Today's target is a MarR family transcriptional regulator from Actinomycetes.

Target sequence: MSATPNVNGQVIGQAHYATRAVLERQLARTGTTFHESVALNVLADSGAGVDRGHLVGRMTATLKIDDATALATVARLTGSALAEAVPGDECRIRLTDAGQELNRSIRTAVGEITARLYEGFEPEEMAVAGRLLTVLTARANAELELAGA

Parent nanobody, numbered straight along the chain: QVQLVESGGGLVQAGDSLRVSCAGSGFKFRLYIMGWFRQAPGKEREFVASIGIDGSTKYADSVRGRFTISRDNAESMMYLQMNSLKPEDTAVYYCAASNPWFGDTLTPGNADYWGQGTQVTVSS

This is the structural model for those sequences.
């Protein structure tokens, strides 16, 4: 057996890449990218529609991608009829019925994936890991804000 | 088959307390954000409270300090203790569950499962 690892950049990165790859395998069934799945979820959260700038901001903050990449992702969703401009308000975007259906199928797959991947963890150890990673993320974001200033 | 079943609603007087419950089955309850929404006649469904996988809680301003959300993962139960009830709290109360893969915010749009609701009526 290998040594007991501590939290470090490799452990964090490998967990992210591996769990993301499991989701991406499901997303590939519909030709959906990981970035698109994040955008679909943000749009579903908003219901009646979300300002384009707000959607882009949520994506860049979450995915650490640039504005151009976020805008290209949104354009693919609208070009595929998964999202649309709100009638009478070109600056607001909402999911179409097809986009809502796709997002619900993704959320079903996520439920199944998490049930398998989180099998057997103690509630206390999950809580500790969650608190640590939340604080670490906030500190990293603060570093990025200082660098961008 | 996933089910969320609310219970414990009823008619009470202003100032009374009431506890509503939600029983979850058919999914890994402990892996879901759980919460309560309410809908009064002629109004939009509104957020009341949520409790995360880690036990962290969020409340609507209108209920903060009066309502307490809790969960019992071993029994797959969520509770809402409602104290100092007001006529304005009269509504159908809905249990909701959301998988937090993409975030820890519970909204009507990201709720994966809903209960059928339990009526709470507060008379003056």
């Amino acid at each position: 057996m290998s040594a007991t690892p501590n939290v470090n950049g490799q452990v964090i990165g490998q967990a992210h890449y591996a769990t993301r790859a499991v989701l991406e395998r499901q997303l590939a069934r519909t030709g959906t990218t990981f970035h698109e799945s994040v955008a679909l979820n943000v749009l579903a959260d908003s219901g009646a529609g979300v300002d384009r700038g707000h959607l882009v901001g949520r994506m860049t903050a979450t995915l650490k991608i640039d504005d151009a990449t976020a805008l290209a992702t949104v354009a693919r969703l609208t070009g595929s009829a998964l999202a649309e401009a709100v009638p009478g308000d070109e600056c607001r975007i909402r999911l179409t019925d097809a986009g809502q259906e796709l997002n619900r199928s993704i959320r079903t797959a996520v439920g199944e994936i998490t049930a398998r991947l989180y099998e057997g963890f103690e509630p206390e150890e999950m809580a500790v890991a969650g608190r640590l990673l939340t604080v670490l993320t906030a500190r990293a974001n603060a570093e990025l804000e200082l660098a961008g200033a | 088959q996933v089910q969320l079943v609310e219970s414990g609603g009823g008619l009470v007087q202003a100032g009374d307390s009431l506890r509503v419950s939600c029983a979850g089955s058919g999914f890994k309850f402990r892996l879901y954000i759980m919460g309560w929404f309410r809908q009064a006649p002629g109004k939009e469904r509104e957020f009341v409270a949520s409790i995360g996988i880690d036990g962290s809680t969020k409340y609507a301003d209108s209920v903060r300090g009066r309502f307490t959300i809790s969960r019992d993962n071993a029994e797959s139960m969520m509770y809402l203790q409602m104290n100092s009830l007001k006529p304005e709290d009269t509504a159908v109360y809905y249990c909701a569950a959301s998988n937090p893969w993409f975030g820890d915010t519970l909204t009507p749009g990201n709720a994966d499962y809903w209960g059928q609701g339990t009526q709470v009526t507060v008379s003056s």

Every structure here is a computer model, and every effect on binding is predicted from those modelled interfaces; none of it has been measured.

## Step 1: positions 98 and 112

In comparison to the parent sequence, the binder carrying Ser98→Thr and Asp112→Glu shows a large predicted loss of affinity for the target. The parent stays as it is. Both residues sit in CDR3 and both meet the target's Arg107: Ser98 through a hydrogen bond, Asp112 through a salt bridge. The replacements keep the hydroxyl and the negative charge, but the model offers no trustworthy interface for them. Perhaps there is little room here for even slightly larger side chains; the pair can't tell us which one matters.

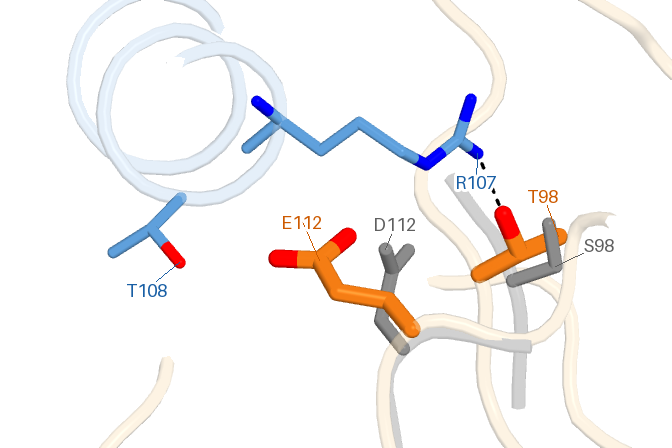
Ser98→Thr and Asp112→Glu near target residues Arg107 and Thr108, with old side chains in gray, new ones in orange and the target in blue. These views use one predicted model apiece and draw its polar contacts as dashes; some don't hold up in repeat predictions, and the text doesn't count them.

## Step 2: positions 105 and 107

In the Thr105→Asn, Thr107→Ser variant, recognition of the target is predicted to be improved over the parent sequence, so this double variant becomes the new parent. Both positions are in CDR3. Thr105 has no lasting contact and Thr107 only grazes the target's Asp45. Now Asn105 and Ser107 each hydrogen-bond to Asp45, and the binder's Asn110 gains hydrogen bonds to target residues Asn41 and Asn103. A plausible reading is that small polar side chains suit this acidic residue.

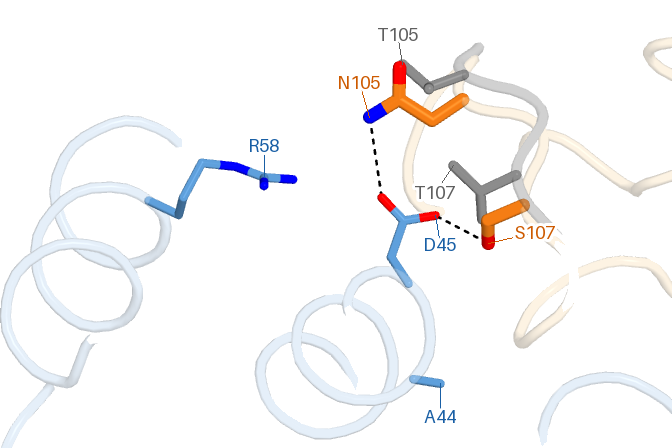
Thr105→Asn and Thr107→Ser beside target residues Ala44, Asp45 and Arg58.

## Step 3: positions 102 and 110

The way I see it, Phe102→Trp with Asn110→Gly is a large predicted loss for binding, and the parent sequence holds. In CDR3, Phe102 packs against the target's Leu23, Ser37, Val38, Asn41 and Ile106. Asn110 hydrogen-bonds through its side chain to Asn41, Asp45, Asn103 and Arg107. The variant's interface can't be modelled with confidence, so its new contacts are unknown. Still, glycine has no side chain to make those hydrogen bonds, and that may be part of the cost.

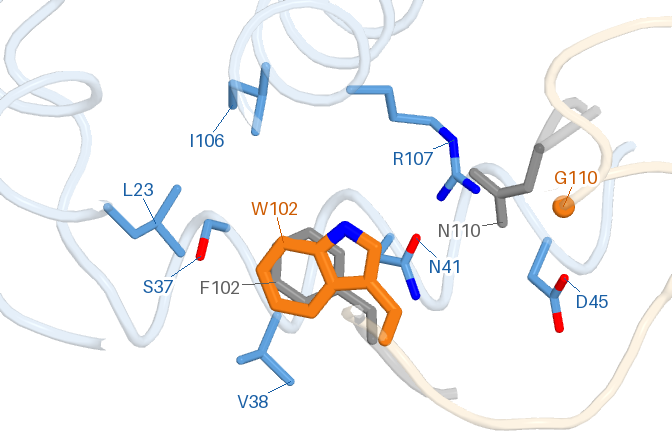
Phe102→Trp and Asn110→Gly among target residues Leu23, Ser37, Val38, Asn41, Asp45, Ile106 and Arg107.

## Step 4: positions 31 and 107

Quick pass on Leu31→Phe in CDR1 and Ser107→Asn in CDR3: together they seem to hurt binding badly, by prediction. We keep the parent sequence. Phe31 actually touches more of the target, adding Ala115 and Glu119 to Leu31's contact with Tyr118. Asn107 still rests against Asp45, but the hydrogen bond from Ser107 is gone. Elsewhere, the binder's Arg30 swaps a hydrogen bond to the backbone of Phe121 for a salt bridge with Glu119. The lost polar contact at Asp45 may contribute, though it hardly accounts for so large a drop.

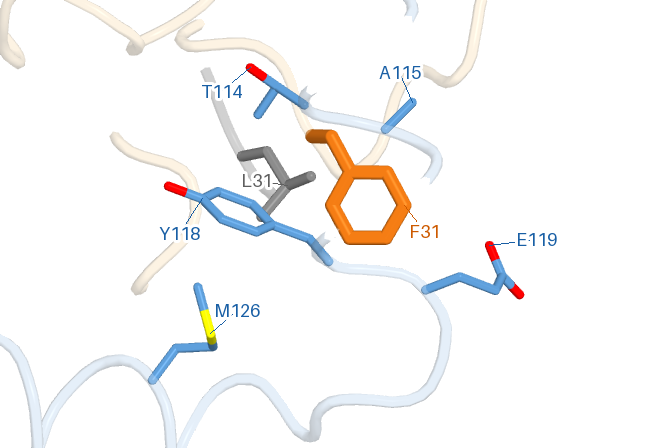
Leu31→Phe near target residues Thr114, Ala115, Tyr118, Glu119 and Met126.

## Step 5: positions 32 and 109

Binding is evaluated in the model for Tyr32→Leu and Gly109→Thr, which are predicted to hurt it badly. The parent sequence carries on. Neither original residue does much at the surface: Tyr32, in CDR1, just grazes the target's Gly111, and Gly109, in CDR3, brushes Ala44 and Asn103. No dependable pose comes back for the variant. One possibility is that threonine adds bulk where glycine has none, but the contacts themselves don't explain the result.

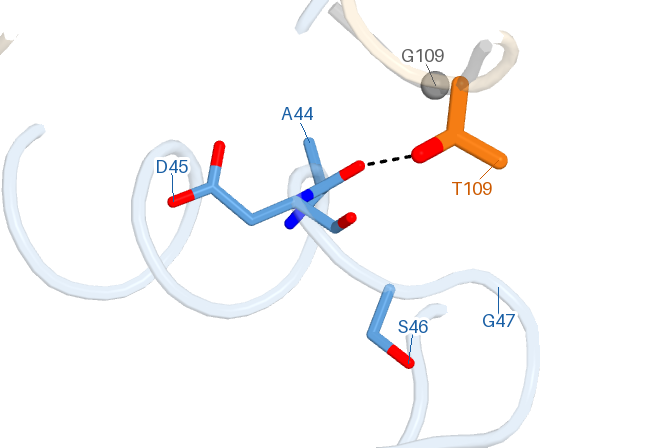
Gly109→Thr near target residues Ala44, Asp45, Ser46 and Gly47.

## Step 6: positions 105 and 107 again

In comparison to the parent sequence, the binder carrying Asn105→Tyr and Ser107→Lys shows a predicted loss of affinity for the target, so the parent remains. Tyr105 keeps the hydrogen bond to the target's Asp45 and adds one to Asn41. Lys107 still lies against Asp45, but without Ser107's hydrogen bond. Meanwhile, the binder's Asn110 loses its hydrogen bonds to Asn41, and Arg30 loses its own to the backbone of Phe121. Perhaps the two larger side chains crowd Asn110 out of its place.

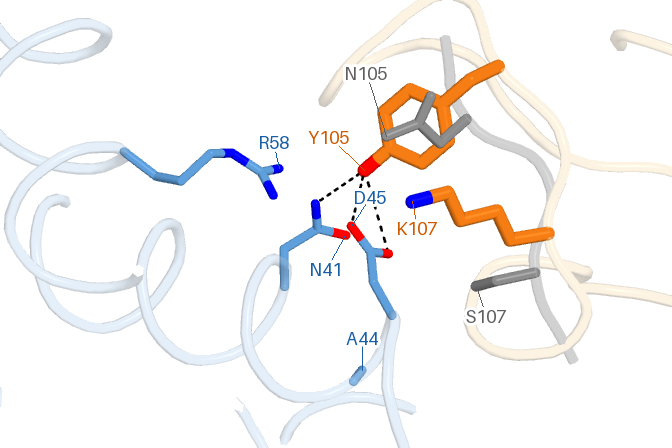
Asn105→Tyr and Ser107→Lys around target residues Asn41, Ala44, Asp45 and Arg58.

## Step 7: positions 28 and 101

In the Lys28→Ile, Trp101→Ser variant, recognition of the target is predicted to be about equal to that of the parent sequence, which we keep. That is striking, because Trp101 in CDR3 covers target residues Thr19, Leu23, Val110 and Ile113, while Ser101 only skims Val110. In CDR1, position 28 moves from Ala115 to Tyr118. The binder's Arg30 also picks up Pro123, and Phe102 picks up Val110. These new nonpolar contacts may offset the loss of the large aromatic ring.

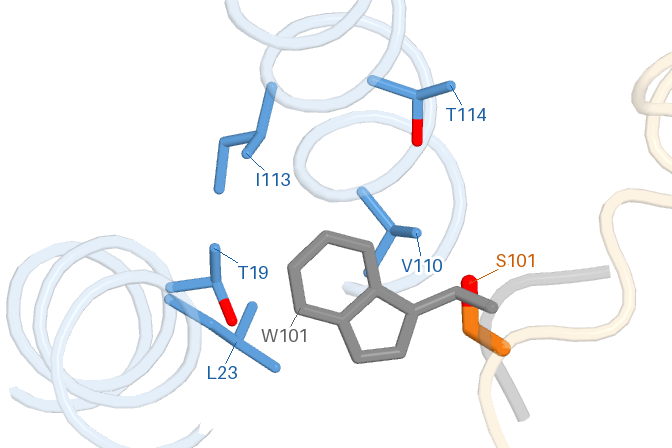
Trp101→Ser near target residues Thr19, Leu23, Val110, Ile113 and Thr114.

## Step 8: positions 30 and 105

The way I see it, Arg30→Lys with Asn105→Leu is a large predicted loss for binding. The parent sequence stands. In CDR1, Arg30 hydrogen-bonds to the backbone of the target's Phe121; in CDR3, Asn105 hydrogen-bonds to Asp45. The variant's placement is too uncertain to read contacts from. Lysine keeps the positive charge, but leucine's side chain can't hydrogen-bond to Asp45, which is one likely contributor.

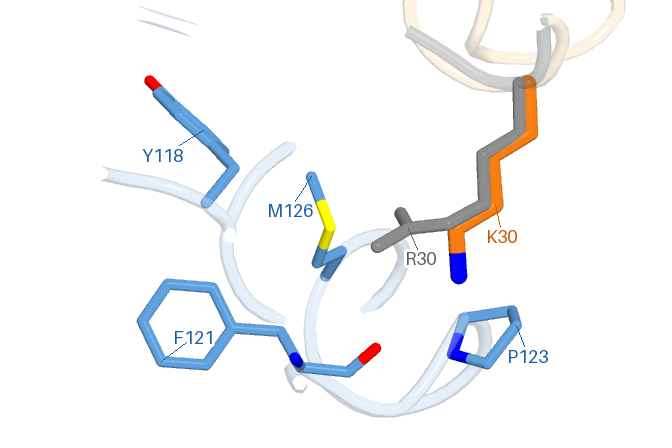
Arg30→Lys, with the variant laid onto the earlier design's pose, near target residues Tyr118, Phe121, Pro123 and Met126.

## Step 9: positions 28 and 112

Quick pass on Lys28→Trp and Asp112→Glu: the pair seems to hurt binding badly, by prediction, and the parent sequence is retained. Yet the contacts look respectable. Trp28 packs on the target's Met126 instead of Ala115, and Glu112 keeps the salt bridge with Arg107. The binder's Ser107 and Gly109 even gain backbone-related hydrogen bonds, to Ala44 and Asn103. What goes missing is Arg30's hydrogen bond to the backbone of Phe121. That seems too little to explain the size of the drop, so the cause stays open.

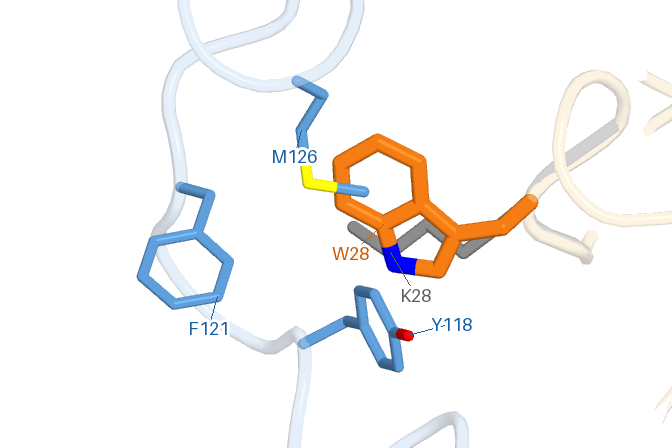
Lys28→Trp, with the old binder laid onto the new pose, near target residues Tyr118, Phe121 and Met126.

## Step 10: positions 101 and 107

Binding is evaluated in the model for Trp101→Met and Ser107→Asp, which are predicted to hurt it badly. Again the parent sequence stays. Met101 would replace the aromatic ring that packs on target residues Thr19, Leu23, Val110 and Ile113. Asp107 would replace the serine that hydrogen-bonds to Asp45. There is no reliable pose to inspect, but a negative charge facing the target's own aspartate probably brings repulsion.

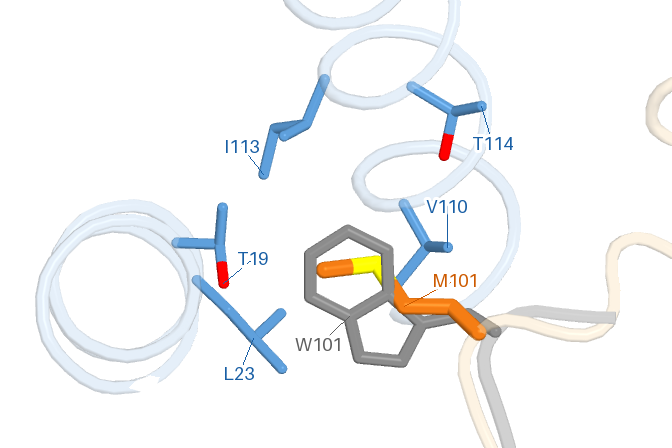
Trp101→Met near target residues Thr19, Leu23, Val110, Ile113 and Thr114.

## Step 11: positions 32 and 107

In comparison to the parent sequence, the binder carrying Tyr32→Ile and Ser107→His shows a large predicted loss of affinity for the target, and it isn't carried forward. Tyr32 makes only a marginal contact with the target's Gly111, whereas Ser107 hydrogen-bonds to Asp45. With the modelled interface unsettled, we can't see what His107 does. It is much bulkier than serine, which may be a problem in this spot.

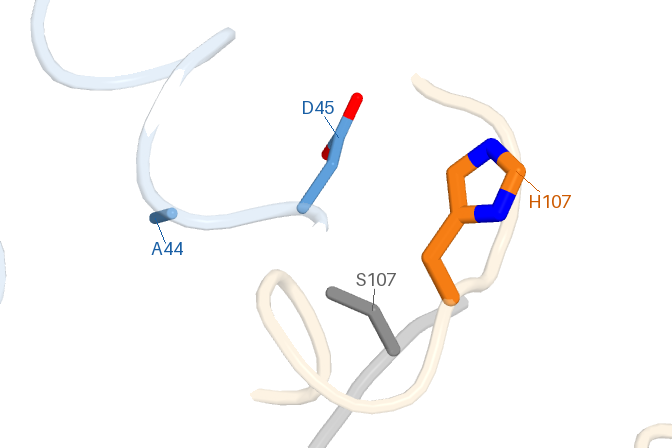
Ser107→His near target residues Ala44 and Asp45.

## Step 12: positions 105 and 109

In the Asn105→Gln, Gly109→Val variant, recognition of the target is predicted to be far poorer than in the parent sequence, which therefore continues. Glutamine carries the same amide group as asparagine on a longer side chain, so the hydrogen bond to the target's Asp45 is not obviously ruled out. Valine puts bulk at a glycine that lies lightly against Ala44 and Asn103. Added size is a reasonable suspect, but the model settles on no clear pose that could confirm it.

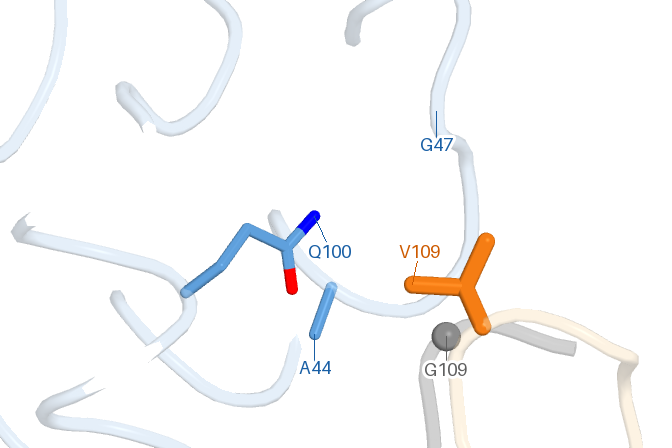
Gly109→Val near target residues Ala44, Gly47 and Gln100.

## Step 13: positions 32 and 102

The way I see it, Tyr32→Leu with Phe102→Asn is a large predicted loss for binding. The parent sequence is unchanged. Phe102 sits among the target's Leu23, Ser37, Val38, Asn41 and Ile106, a largely nonpolar setting. Asparagine is smaller and polar, so it probably suits those neighbors poorly. The variant's contacts can't be read with confidence, and Tyr32→Leu may share the blame.

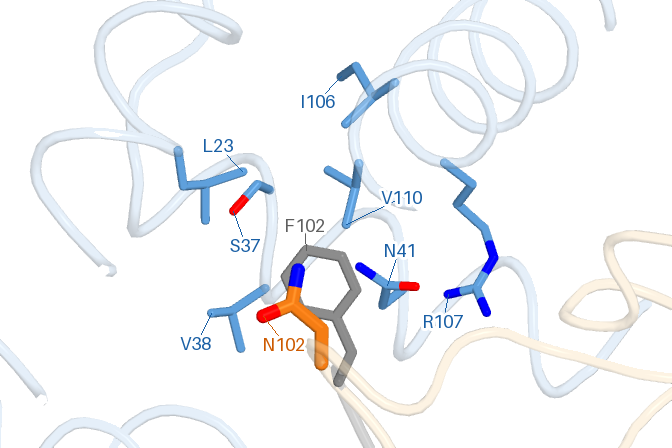
Phe102→Asn among target residues Leu23, Ser37, Val38, Asn41, Ile106, Arg107 and Val110.

## Step 14: positions 107 and 110

Quick pass on Ser107→Thr and Asn110→Ser: they seem to hurt binding badly, by prediction, so the parent sequence stays in place. Thr107 does well on paper, hydrogen-bonding to both the side chain and the backbone of the target's Asp45. Ser110 keeps only its backbone hydrogen bond to Arg107; the side-chain bonds that Asn110 makes to Asn41, Asp45, Asn103 and Arg107 all vanish. Losing that polar network is the likeliest reason, though the two substitutions are never separated.

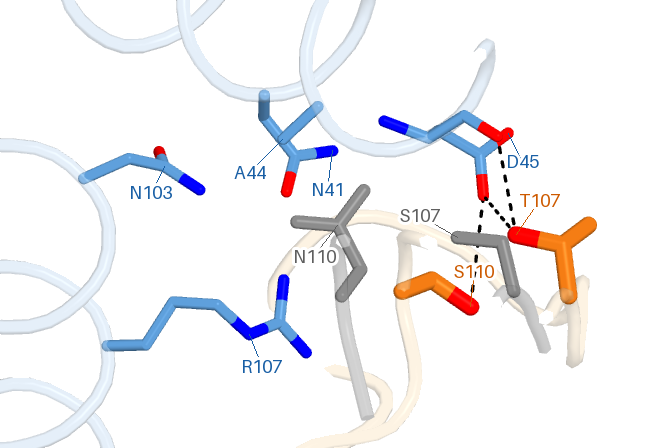
Ser107→Thr and Asn110→Ser near target residues Asn41, Ala44, Asp45, Asn103 and Arg107.

## Step 15: positions 102 and 109

Binding is evaluated in the model for Phe102→Met and Gly109→Arg, which are predicted to hurt it badly. The parent sequence remains. Methionine is nonpolar, like phenylalanine, but lacks the aromatic ring that rests among the target's Leu23, Val38 and Ile106. Arginine places a long, charged side chain where glycine has none. Either change could be costly, and without a convincing pose we can't choose between them.

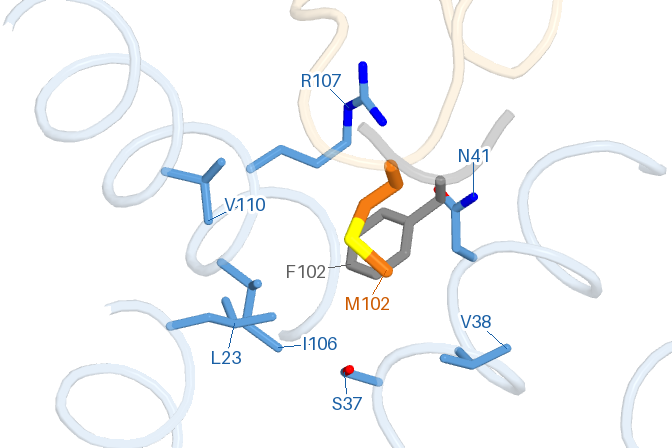
Phe102→Met among target residues Leu23, Ser37, Val38, Asn41, Ile106, Arg107 and Val110.

## Step 16: positions 105 and 112

In comparison to the parent sequence, the binder carrying Asn105→Arg and Asp112→Tyr shows a large predicted loss of affinity for the target. We stay with the parent. On charge alone, Arg105 might be expected to suit the target's Asp45. Tyr112, however, has no negative charge with which to keep Asp112's salt bridge to Arg107, and that is a probable cost. The new interface itself is not resolved with any confidence.

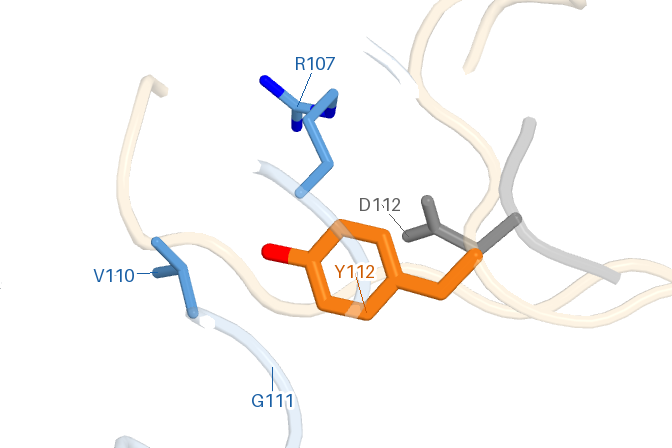
Asp112→Tyr near target residues Arg107, Val110 and Gly111.

## Step 17: positions 30 and 53

In the Arg30→Tyr, Ile53→Thr variant, recognition of the target is predicted to be improved over the parent sequence, and it becomes the new parent. In CDR1, Arg30's hydrogen bond to the backbone of the target's Phe121 gives way to Tyr30 packing on Pro123 and Met126. An aromatic ring plausibly suits that nonpolar pair. Position 53, in CDR2, has no lasting contact before or after, so its share is unclear.

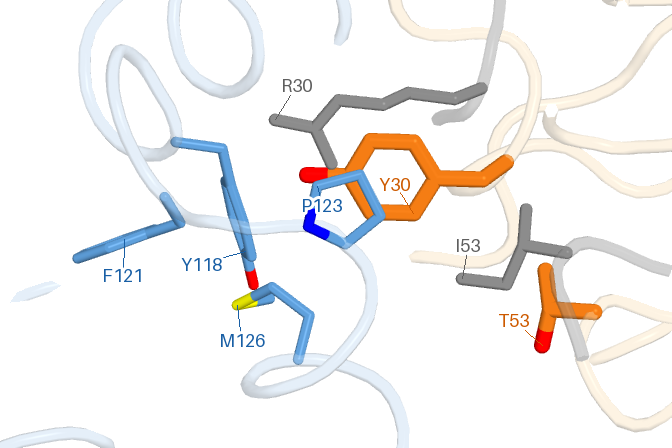
Arg30→Tyr and Ile53→Thr near target residues Tyr118, Phe121, Pro123 and Met126.

## Where we end up

The overall best is the step 17 design, predicted to be far better than the starting nanobody. It carries Arg30→Tyr, Ile53→Thr, Thr105→Asn and Thr107→Ser.

Final sequence: QVQLVESGGGLVQAGDSLRVSCAGSGFKFYLYIMGWFRQAPGKEREFVASIGTDGSTKYADSVRGRFTISRDNAESMMYLQMNSLKPEDTAVYYCAASNPWFGDNLSPGNADYWGQGTQVTVSS

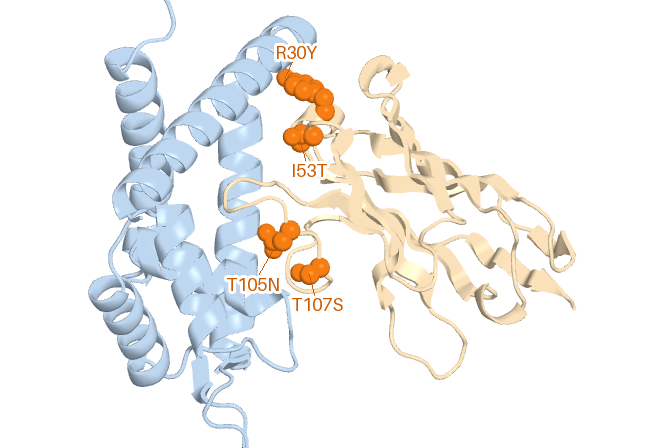
The whole final complex, with the target in pale blue, the binder in pale orange and the side chains that differ from the start as orange spheres.

## What this target wants

The predictions favor a CDR3 that carries most of the interface. Around the target's Asp45, they favor compact, neutral, polar side chains: Asn105 and Ser107. Every replacement tried at either position since step 2 comes out worse, always alongside another substitution. Asn110 is best left alone, since its side chain reaches several target residues at once.

Phe102 belongs in the largely nonpolar pocket; tryptophan, methionine and asparagine all appear in poorly ranked pairs. For the target's Arg107, keep Ser98 and the negative charge of Asp112, and don't assume that glutamate will substitute. Trp101 makes broad contact, yet step 7 suggests that its loss can be tolerated in some contexts.

In CDR1, an aromatic residue at position 30 looks favorable against Pro123 and Met126, while Leu31 is the safer choice beside Tyr118. Tyr32 and Gly109 touch little, but every variant that changes them is predicted to fare badly, so leave them too. Because all the substitutions came in pairs, these are leanings rather than rules.